Q: The target is a DUF559 domain-containing protein from Arthrobacter: MRLILARTKLGEPVLNHVIRNSWGQPAVWPDAAYPEHRLALQYDGGHHSDPVQAARDRKRQEVTERLGWTELRIFKDDLDGDKPFVVEKVRATLQGLLRRQASGTWGSAP

The starting nanobody, numbered sequentially like the target, is: EVQLVESGGGVVQPGGSLRLSCVASRITVSRVIMAWYRQTPGNQRDWLATINPDGDTTYADSVKGRFTVSRDNAKNTVYLQMNSLRPEDTALYYCRDVLNNYWGQGTLVTVSS

In silico complex, binder last:
């Protein structure tokens, strides 16, 4: 994932960023991030219906978004192939975030 | 549970046109990133086109200029207009909710004389 994105105009994501709460404590550990856009990338290793993991993923997303970040989940389907779709997925997400910032609709959910 | 149902596939001659439909339930297509893919036997699914909530569209080079993605928000439906079809466009075509990773069942397009 990092190497694919690093070869693009999107720039290299940060791999060691920690999202902190209002008390400065670590709250979320993204697999990769674009901190300048408050975009957190989380790899999802598979499709499963495990209720415990689904609850953990939902909680992580809620915390991430409450702290003013966007969580983008990356699936194996995004990474497969010679021209992986993950590049377009990240580009489209960033474009949407930049447009919301330009329109003054900060903090609105899509 | 989210459902995506593709339709509009069939048999068409080279140079012909088809319009595929993807009807969504339990999501709003104008609020998510929707995409079209295709797959031939033994191969991975190939991305073709994307439409985002703002209405912006992006295409893979192999279909740019021939395929157009669009949507009808009142019908909660995404379309793929395919023109100038070629035998290599023969595939199973899927729509996808990109951010939540929901897929339809696919609709078959066969381009042959």
């Amino acid at each position: 994932m990092r190497l694919i994105l690093a070869r693009t105009k999107l720039g290299e994501p940060v791999l060691n960023h920690v999202i902190r709460n209002s008390w400065g404590q670590p709250a979320v550990w993204p697999d990769a991030a674009y901190p300048e856009h408050r975009l957190a990338l989380q790899y999802d290793g598979g499709h499963h219906s495990d209720p415990v993991q689904a609850a953990r993923d939902r909680k992580r997303q809620e915390v991430t978004e409450r702290l003013g970040w966007t969580e983008l989940r990356i699936f194996k389907d995004d990474l497969d192939g010679d021209k992986p779709f993950v590049v377009e997925k990240v580009r489209a997400t960033l474009q949407g975030l930049l447009r919301r910032q330009a329109s003054g609709t900060w903090g609105s959910a899509p | 549970e989210v459902q995506l149902v593709e339709s509009g596939g069939g048999v068409v001659q080279p140079g012909g046109s088809l319009r595929l439909s993807c009807v969504a339930s339990r999501i709003t297509v104008s609020r998510v990133i929707m995409a079209w893919y295709r797959q031939t036997p033994g191969n991975q699914r190939d991305w073709l086109a994307t439409i985002n909530p703002d209405g912006d569209t992006t295409y893979a080079d192999s279909v740019k200029g021939r395929f157009t993605v669009s949507r009808d928000n009142a019908k909660n439906t995404v379309y793929l207009q395919m023109n100038s079809l070629r035998p290599e466009d023969t595939a199973l075509y899927y729509c996808r909710d990109v951010l939540n990773n929901y897929w339809g069942q696919g609709t078959l397009v066969t381009v042959s004389s």

A: All the structures and outcomes here are computed predictions about the interface, not measurements.

Q: In the binder's CDR1, Ile33 only grazes the target's Ala92 and Thr93. Does changing isoleucine 33 to methionine leave affinity intact?

A: Predicted affinity actually increases, and this design becomes the parent. Met33 still touches lightly, but also reaches the target's Phe85 and Lys89. Its longer, flexible side chain probably fits this patch better.

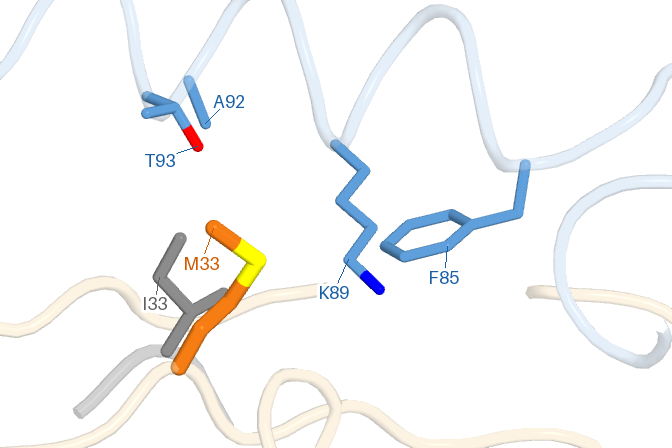
Isoleucine 33 to methionine beside Phe85, Lys89, Ala92 and Thr93, with the old side chain gray, the new one orange and target residues blue. Dashes in these pictures mark polar contacts in a single prediction; the text counts only contacts that most of the models share.

Q: Asp54 in CDR2 forms a salt bridge with the target's Arg99. What verdict would you give aspartate 54 to tyrosine?

A: Neutral; predicted binding is about flat, so the parent stays. Tyr54 packs against the target's Gly96 and Arg99. Met33 settles against target Ala92, while Asp56 loses a hydrogen bond to target Gln95. The added packing may offset the lost polar contacts.

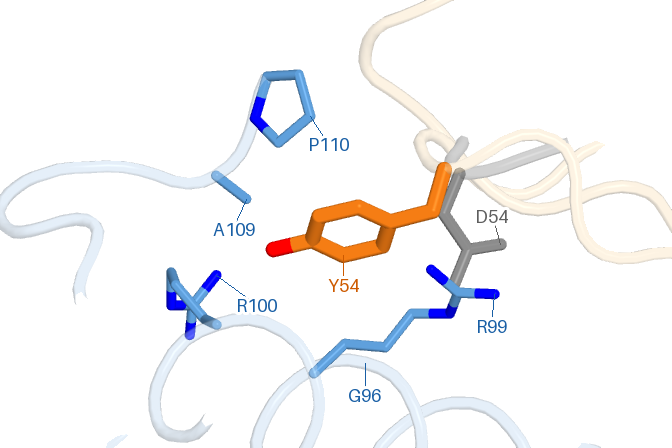
Aspartate 54 to tyrosine, with target Gly96, Arg99 and Arg100.

Q: Met33 lightly touches the target's Phe85, Lys89, Ala92 and Thr93. Is binding diminished with methionine 33 to aspartate?

A: Yes, greatly, in the prediction, and the change is dropped. No reliable bound arrangement emerges, so the reason is uncertain. A short, charged side chain probably suits this largely nonpolar spot less than isoleucine or methionine does.

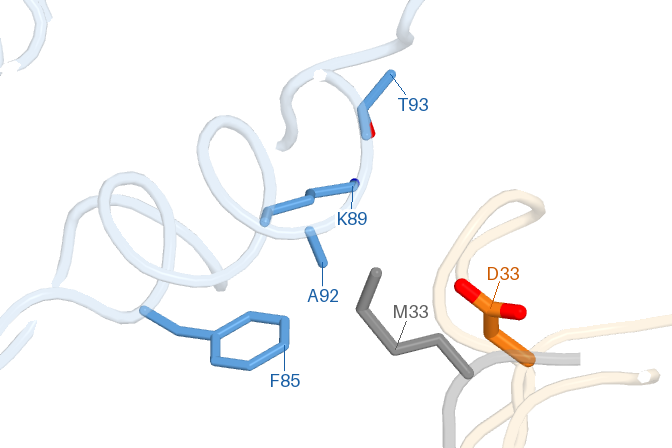
Methionine 33 to aspartate, with target Phe85, Lys89, Ala92 and Thr93.

Q: Asp56 in CDR2 hydrogen-bonds to the target's Gln95 and pairs with its Arg99. I'm worried aspartate 56 to histidine might wreck binding. Should I be?

A: No, it seems to leave predicted binding alone, and the parent keeps its aspartate. His56 makes no consistent contact with the target, which suggests that the aspartate's interactions contribute little here.

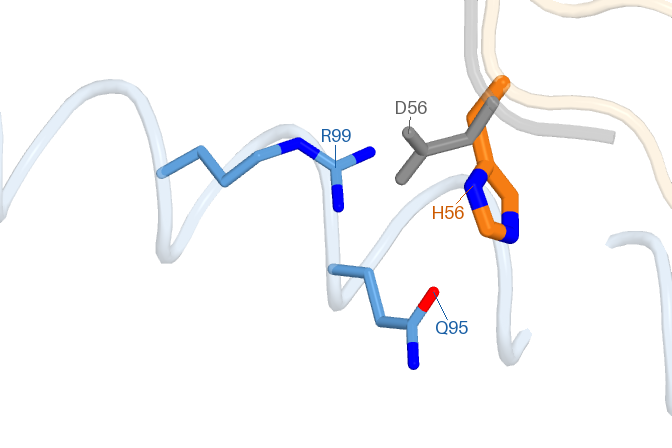
Aspartate 56 to histidine, with target Gln95 and Arg99.

Q: The binder's Leu99, in CDR3, brushes the target's Leu72, Phe75 and Lys89. Explain whether leucine 99 to asparagine gains or loses affinity against the parent.

A: It gains predicted affinity and becomes the parent. Asn99 only skims the target's Arg73 and Phe75, so the contacts don't explain the gain. A polar residue may simply suit a loop position where leucine finds little to bury against.

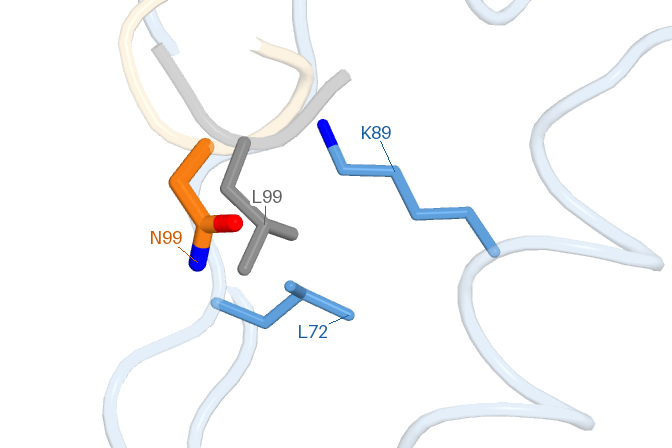
Leucine 99 to asparagine, with target Leu72 and Lys89.

Q: Next door in CDR3, Asn100 makes faint contact with the target's His47, Arg73 and Phe75. Does asparagine 100 to threonine leave affinity intact?

A: No, predicted affinity drops sharply, and Asn100 stays. Thr100 just grazes target Phe75, and the binder's Asn101 and Trp103 both lose their hold on target Asp77. Met33 gains packing on target Lys89 and Ala92, and Asp61 a salt bridge to target Lys83, but these don't compensate. Branched threonine may reshape the loop and displace its neighbours.

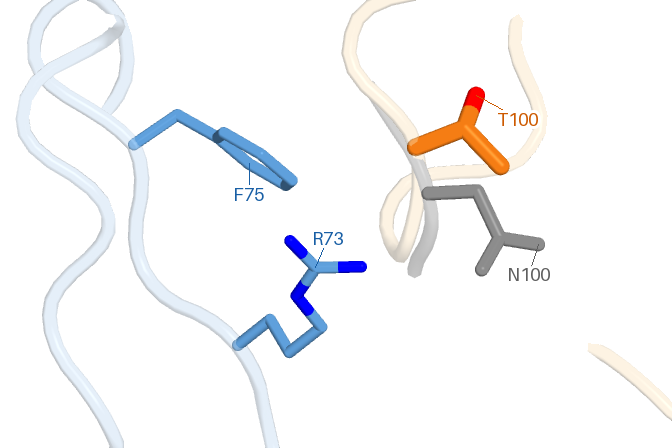
Asparagine 100 to threonine, with target Arg73 and Phe75.

Q: Tyr102 in CDR3 has no lasting contact with the target. What is your verdict on tyrosine 102 to histidine?

A: Neutral; computed binding hardly moves, and the parent stands. His102 doesn't engage the target either. Met33 picks up packing on target Lys89, with no evident benefit.

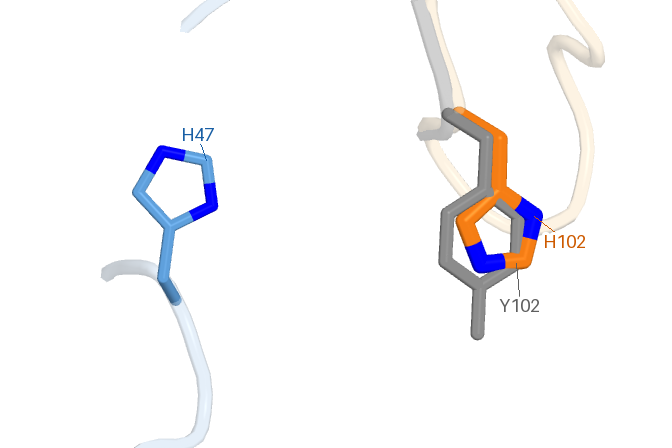
Tyrosine 102 to histidine, with target His47.

Q: Is binding diminished by tyrosine 102 to glycine, which removes that unengaged side chain altogether?

A: No, it is predicted to be undiminished, though no better, so tyrosine remains. Gly102 also stays clear of the target. The ring apparently matters little to the interface.

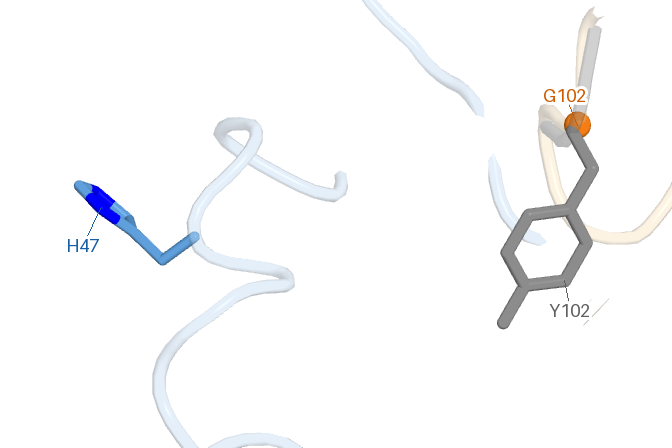
Tyrosine 102 to glycine, with target His47.

Q: Arg96 in the binder's CDR3 forms a salt bridge with the target's Asp78, but lies near its like-charged Lys89. Should I worry about arginine 96 to methionine?

A: Yes, binding is predicted to worsen severely, and arginine is retained. The variant has no dependable placement on the target. Methionine offers length without charge, so the salt bridge probably outweighs any repulsion from Lys89.

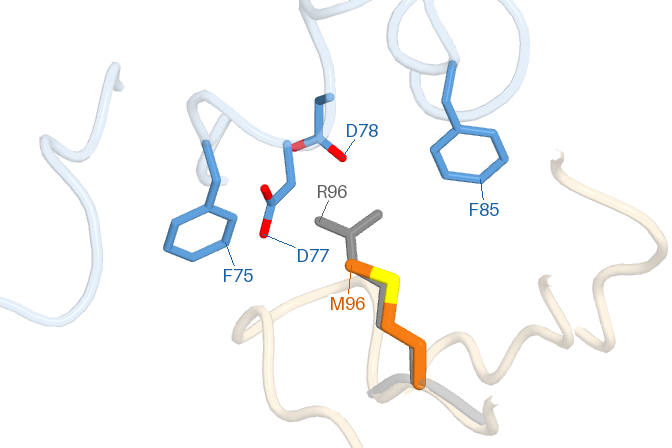
Arginine 96 to methionine, laid onto the earlier design's pose, with target Phe75, Asp77, Asp78 and Phe85.

Q: Back at Tyr102, which makes no regular target contact, does tyrosine 102 to phenylalanine gain or lose affinity?

A: Neither; predicted affinity is conserved, and the parent is unchanged. Phe102 just brushes the target's His48. Like histidine and glycine, it points to a tolerant position at the interface's edge.

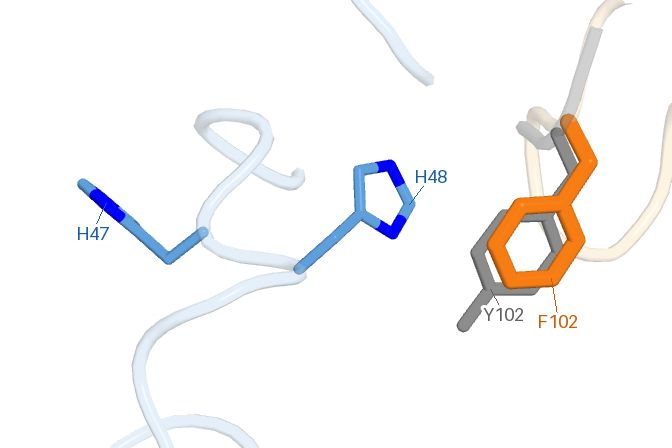
Tyrosine 102 to phenylalanine, with target His47 and His48.

Q: Val98 in CDR3 rests against the target's Phe85 and Lys89, and its backbone hydrogen-bonds to that lysine. Does valine 98 to phenylalanine leave affinity intact?

A: No, predicted affinity falls steeply, so valine stays. The complex can't be modelled with confidence. Valine likely fills a tight space where a phenyl ring would push the partners apart.

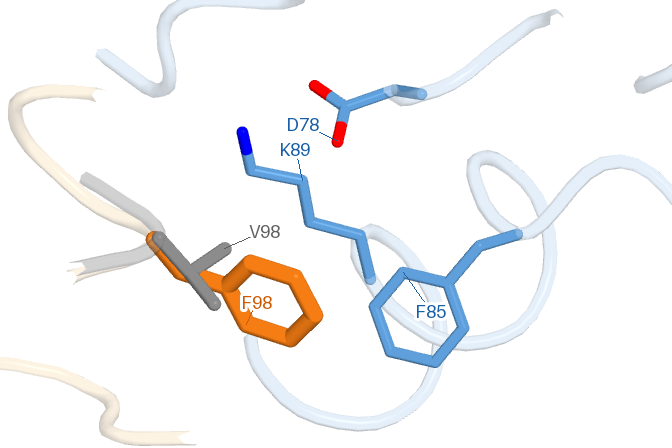
Valine 98 to phenylalanine, with target Asp78, Phe85 and Lys89.

Q: Asn101 in CDR3 packs against the target's His47 and Phe75, hydrogen-bonds to its Asp77, and bonds to His47 through its own backbone. How would you judge asparagine 101 to tyrosine?

A: Very unfavourable; predicted binding goes far down, and the change is discarded. Tyr101 lies against target His48 and Phe75, but its position's hydrogen bonds are gone, and Trp103 also lets go of target Asp77. New contacts from Met33 to target Ala92, Arg96 to target Phe75 and Asn99 to the backbone of target Glu71 don't rescue it. As with Thr100, losing Asp77 looks costly.

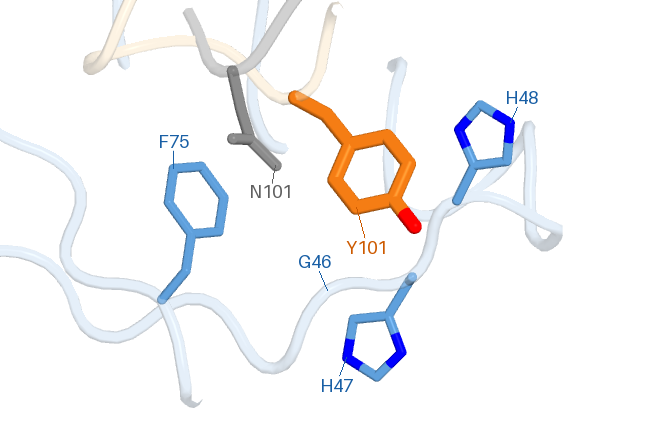
Asparagine 101 to tyrosine, the old binder laid onto the new pose, with target Gly46, His47, His48 and Phe75.

Q: In the current parent, Asp56 only grazes the target's Gln95 and Arg99. Is binding diminished by aspartate 56 to histidine in this setting?

A: No, it is predicted to be enhanced, and this is the new parent. His56 packs against target Arg99, and the framework's Tyr37 gains packing on target Phe85. This change was neutral before Asn99 came in. Now the aspartate has little to give up and the ring finds a partner, which may explain the difference.

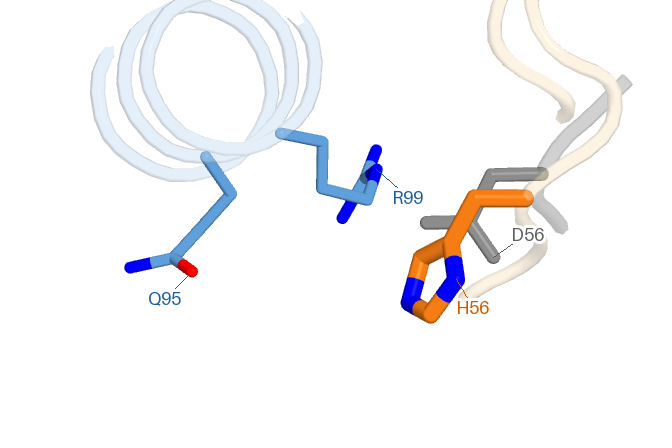
Aspartate 56 to histidine in the Asn99 parent, with target Gln95 and Arg99.

Q: The binder's Arg96 still pairs with target Asp78, close to target Lys89. Might arginine 96 to tyrosine wreck binding?

A: Yes, predicted binding is much worse, and the parent stands. No trustworthy complex emerges. Tyrosine can donate a hydrogen bond, but presumably that cannot replace a positive charge facing Asp78.

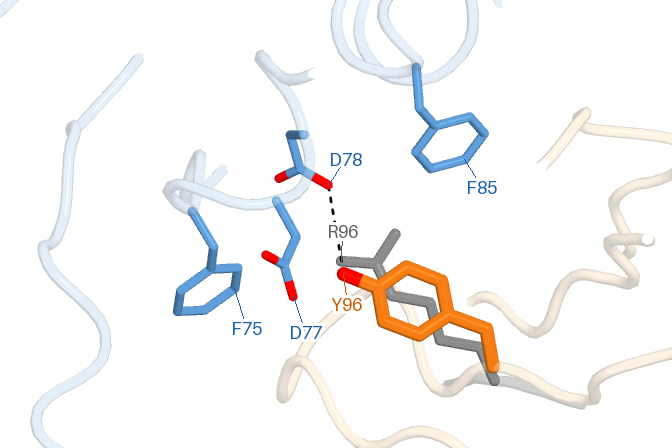
Arginine 96 to tyrosine, with target Phe75, Asp77, Asp78 and Phe85.

Q: Does arginine 96 to proline, at that same salt bridge, gain or lose affinity?

A: It loses a great deal of predicted affinity and is set aside, again without a credible bound position. Proline may distort the backbone too, but the missing charge is what all these replacements share.

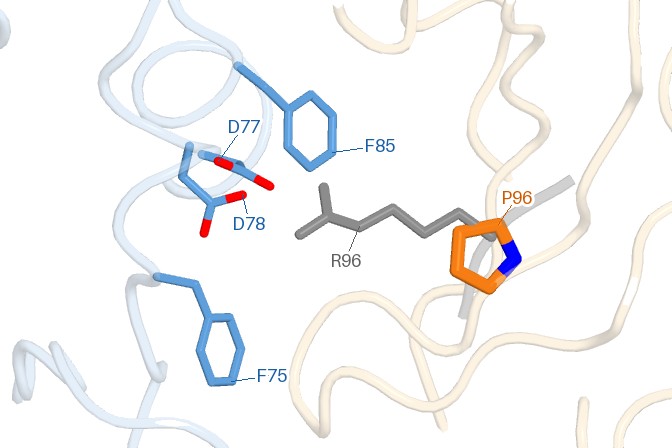
Arginine 96 to proline, with target Phe75, Asp77, Asp78 and Phe85.

Q: Asp54 still makes its salt bridge with the target's Arg99. Does aspartate 54 to glutamine leave affinity intact?

A: No, predicted affinity drops, so aspartate stays. Gln54 only skims the target's Gly96 and Arg100, and Tyr37 loses its packing on target Phe85. Glutamine supplies neither aspartate's charge nor tyrosine's broad packing, which may be why it falls short where tyrosine breaks even.

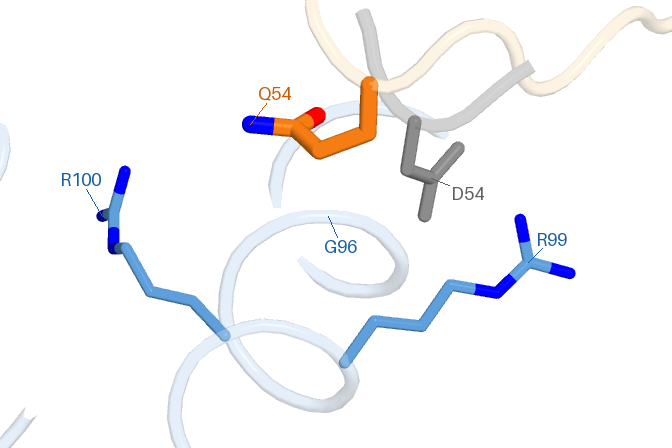
Aspartate 54 to glutamine, with target Gly96, Arg99 and Arg100.

Q: Thr50 in CDR2 lightly touches the target's Phe85 and Glu88. What verdict would you give threonine 50 to proline?

A: Favourable; predicted binding goes up, and the change is kept. Pro50 packs against target Phe85, and Met33 now does too. The binder's Trp47 gains a hydrogen bond to the backbone of target Lys83, and Asn52 packs against target Ala92. Proline's nonpolar ring probably suits the aromatic neighbour better than threonine's hydroxyl, seating the surrounding residues more closely.

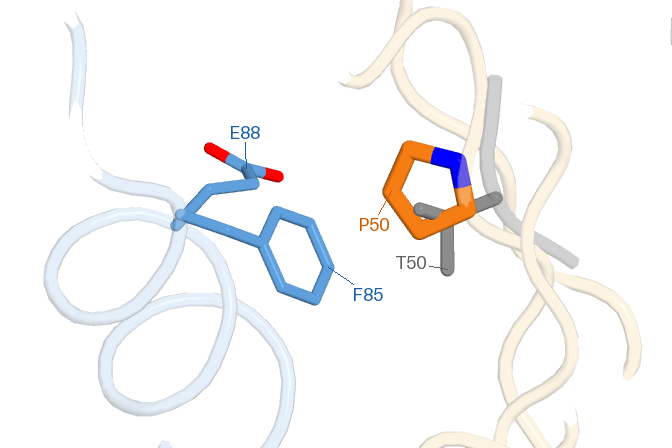
Threonine 50 to proline, with target Phe85 and Glu88.

Q: Which design is best overall?

A: This last one, carrying isoleucine 33 to methionine, threonine 50 to proline, aspartate 56 to histidine and leucine 99 to asparagine. It is predicted to bind far better than the start, with a confidently modelled interface.

Its sequence is: EVQLVESGGGVVQPGGSLRLSCVASRITVSRVMMAWYRQTPGNQRDWLAPINPDGHTTYADSVKGRFTVSRDNAKNTVYLQMNSLRPEDTALYYCRDVNNNYWGQGTLVTVSS

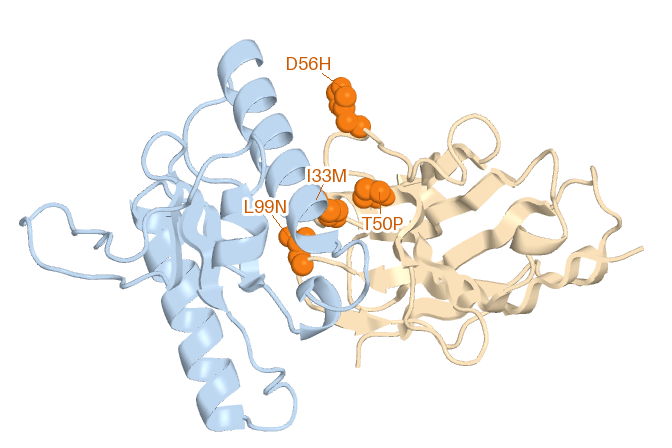
The whole final complex, with the target pale blue, the binder pale orange and the side chains that differ from the start as orange spheres.

Q: What does this target want from a binder?

A: The predictions favour nonpolar packing around the target's helical Phe85, supplied by the binder's Met33, Tyr37, Trp47, Pro50 and Val98. They disfavour aspartate at 33 and a bulky ring at 98.

They also favour polar anchors around that centre. The binder's Arg96 pairs with target Asp78, and every uncharged replacement tried fares far worse. Asn101 and Trp103 hold target Asp77, apparently helped by Asn100, so threonine at 100 and tyrosine at 101 are best avoided. Thr58 hydrogen-bonds to target Glu88, though no change tests it.

Facing the target's Arg99, the predictions favour aspartate at binder position 54, where tyrosine is tolerated and glutamine is worse, and histidine at 56, depending on the surrounding design. At the edge, they prefer asparagine to leucine at binder position 99 and show no preference among the residues tried at 102.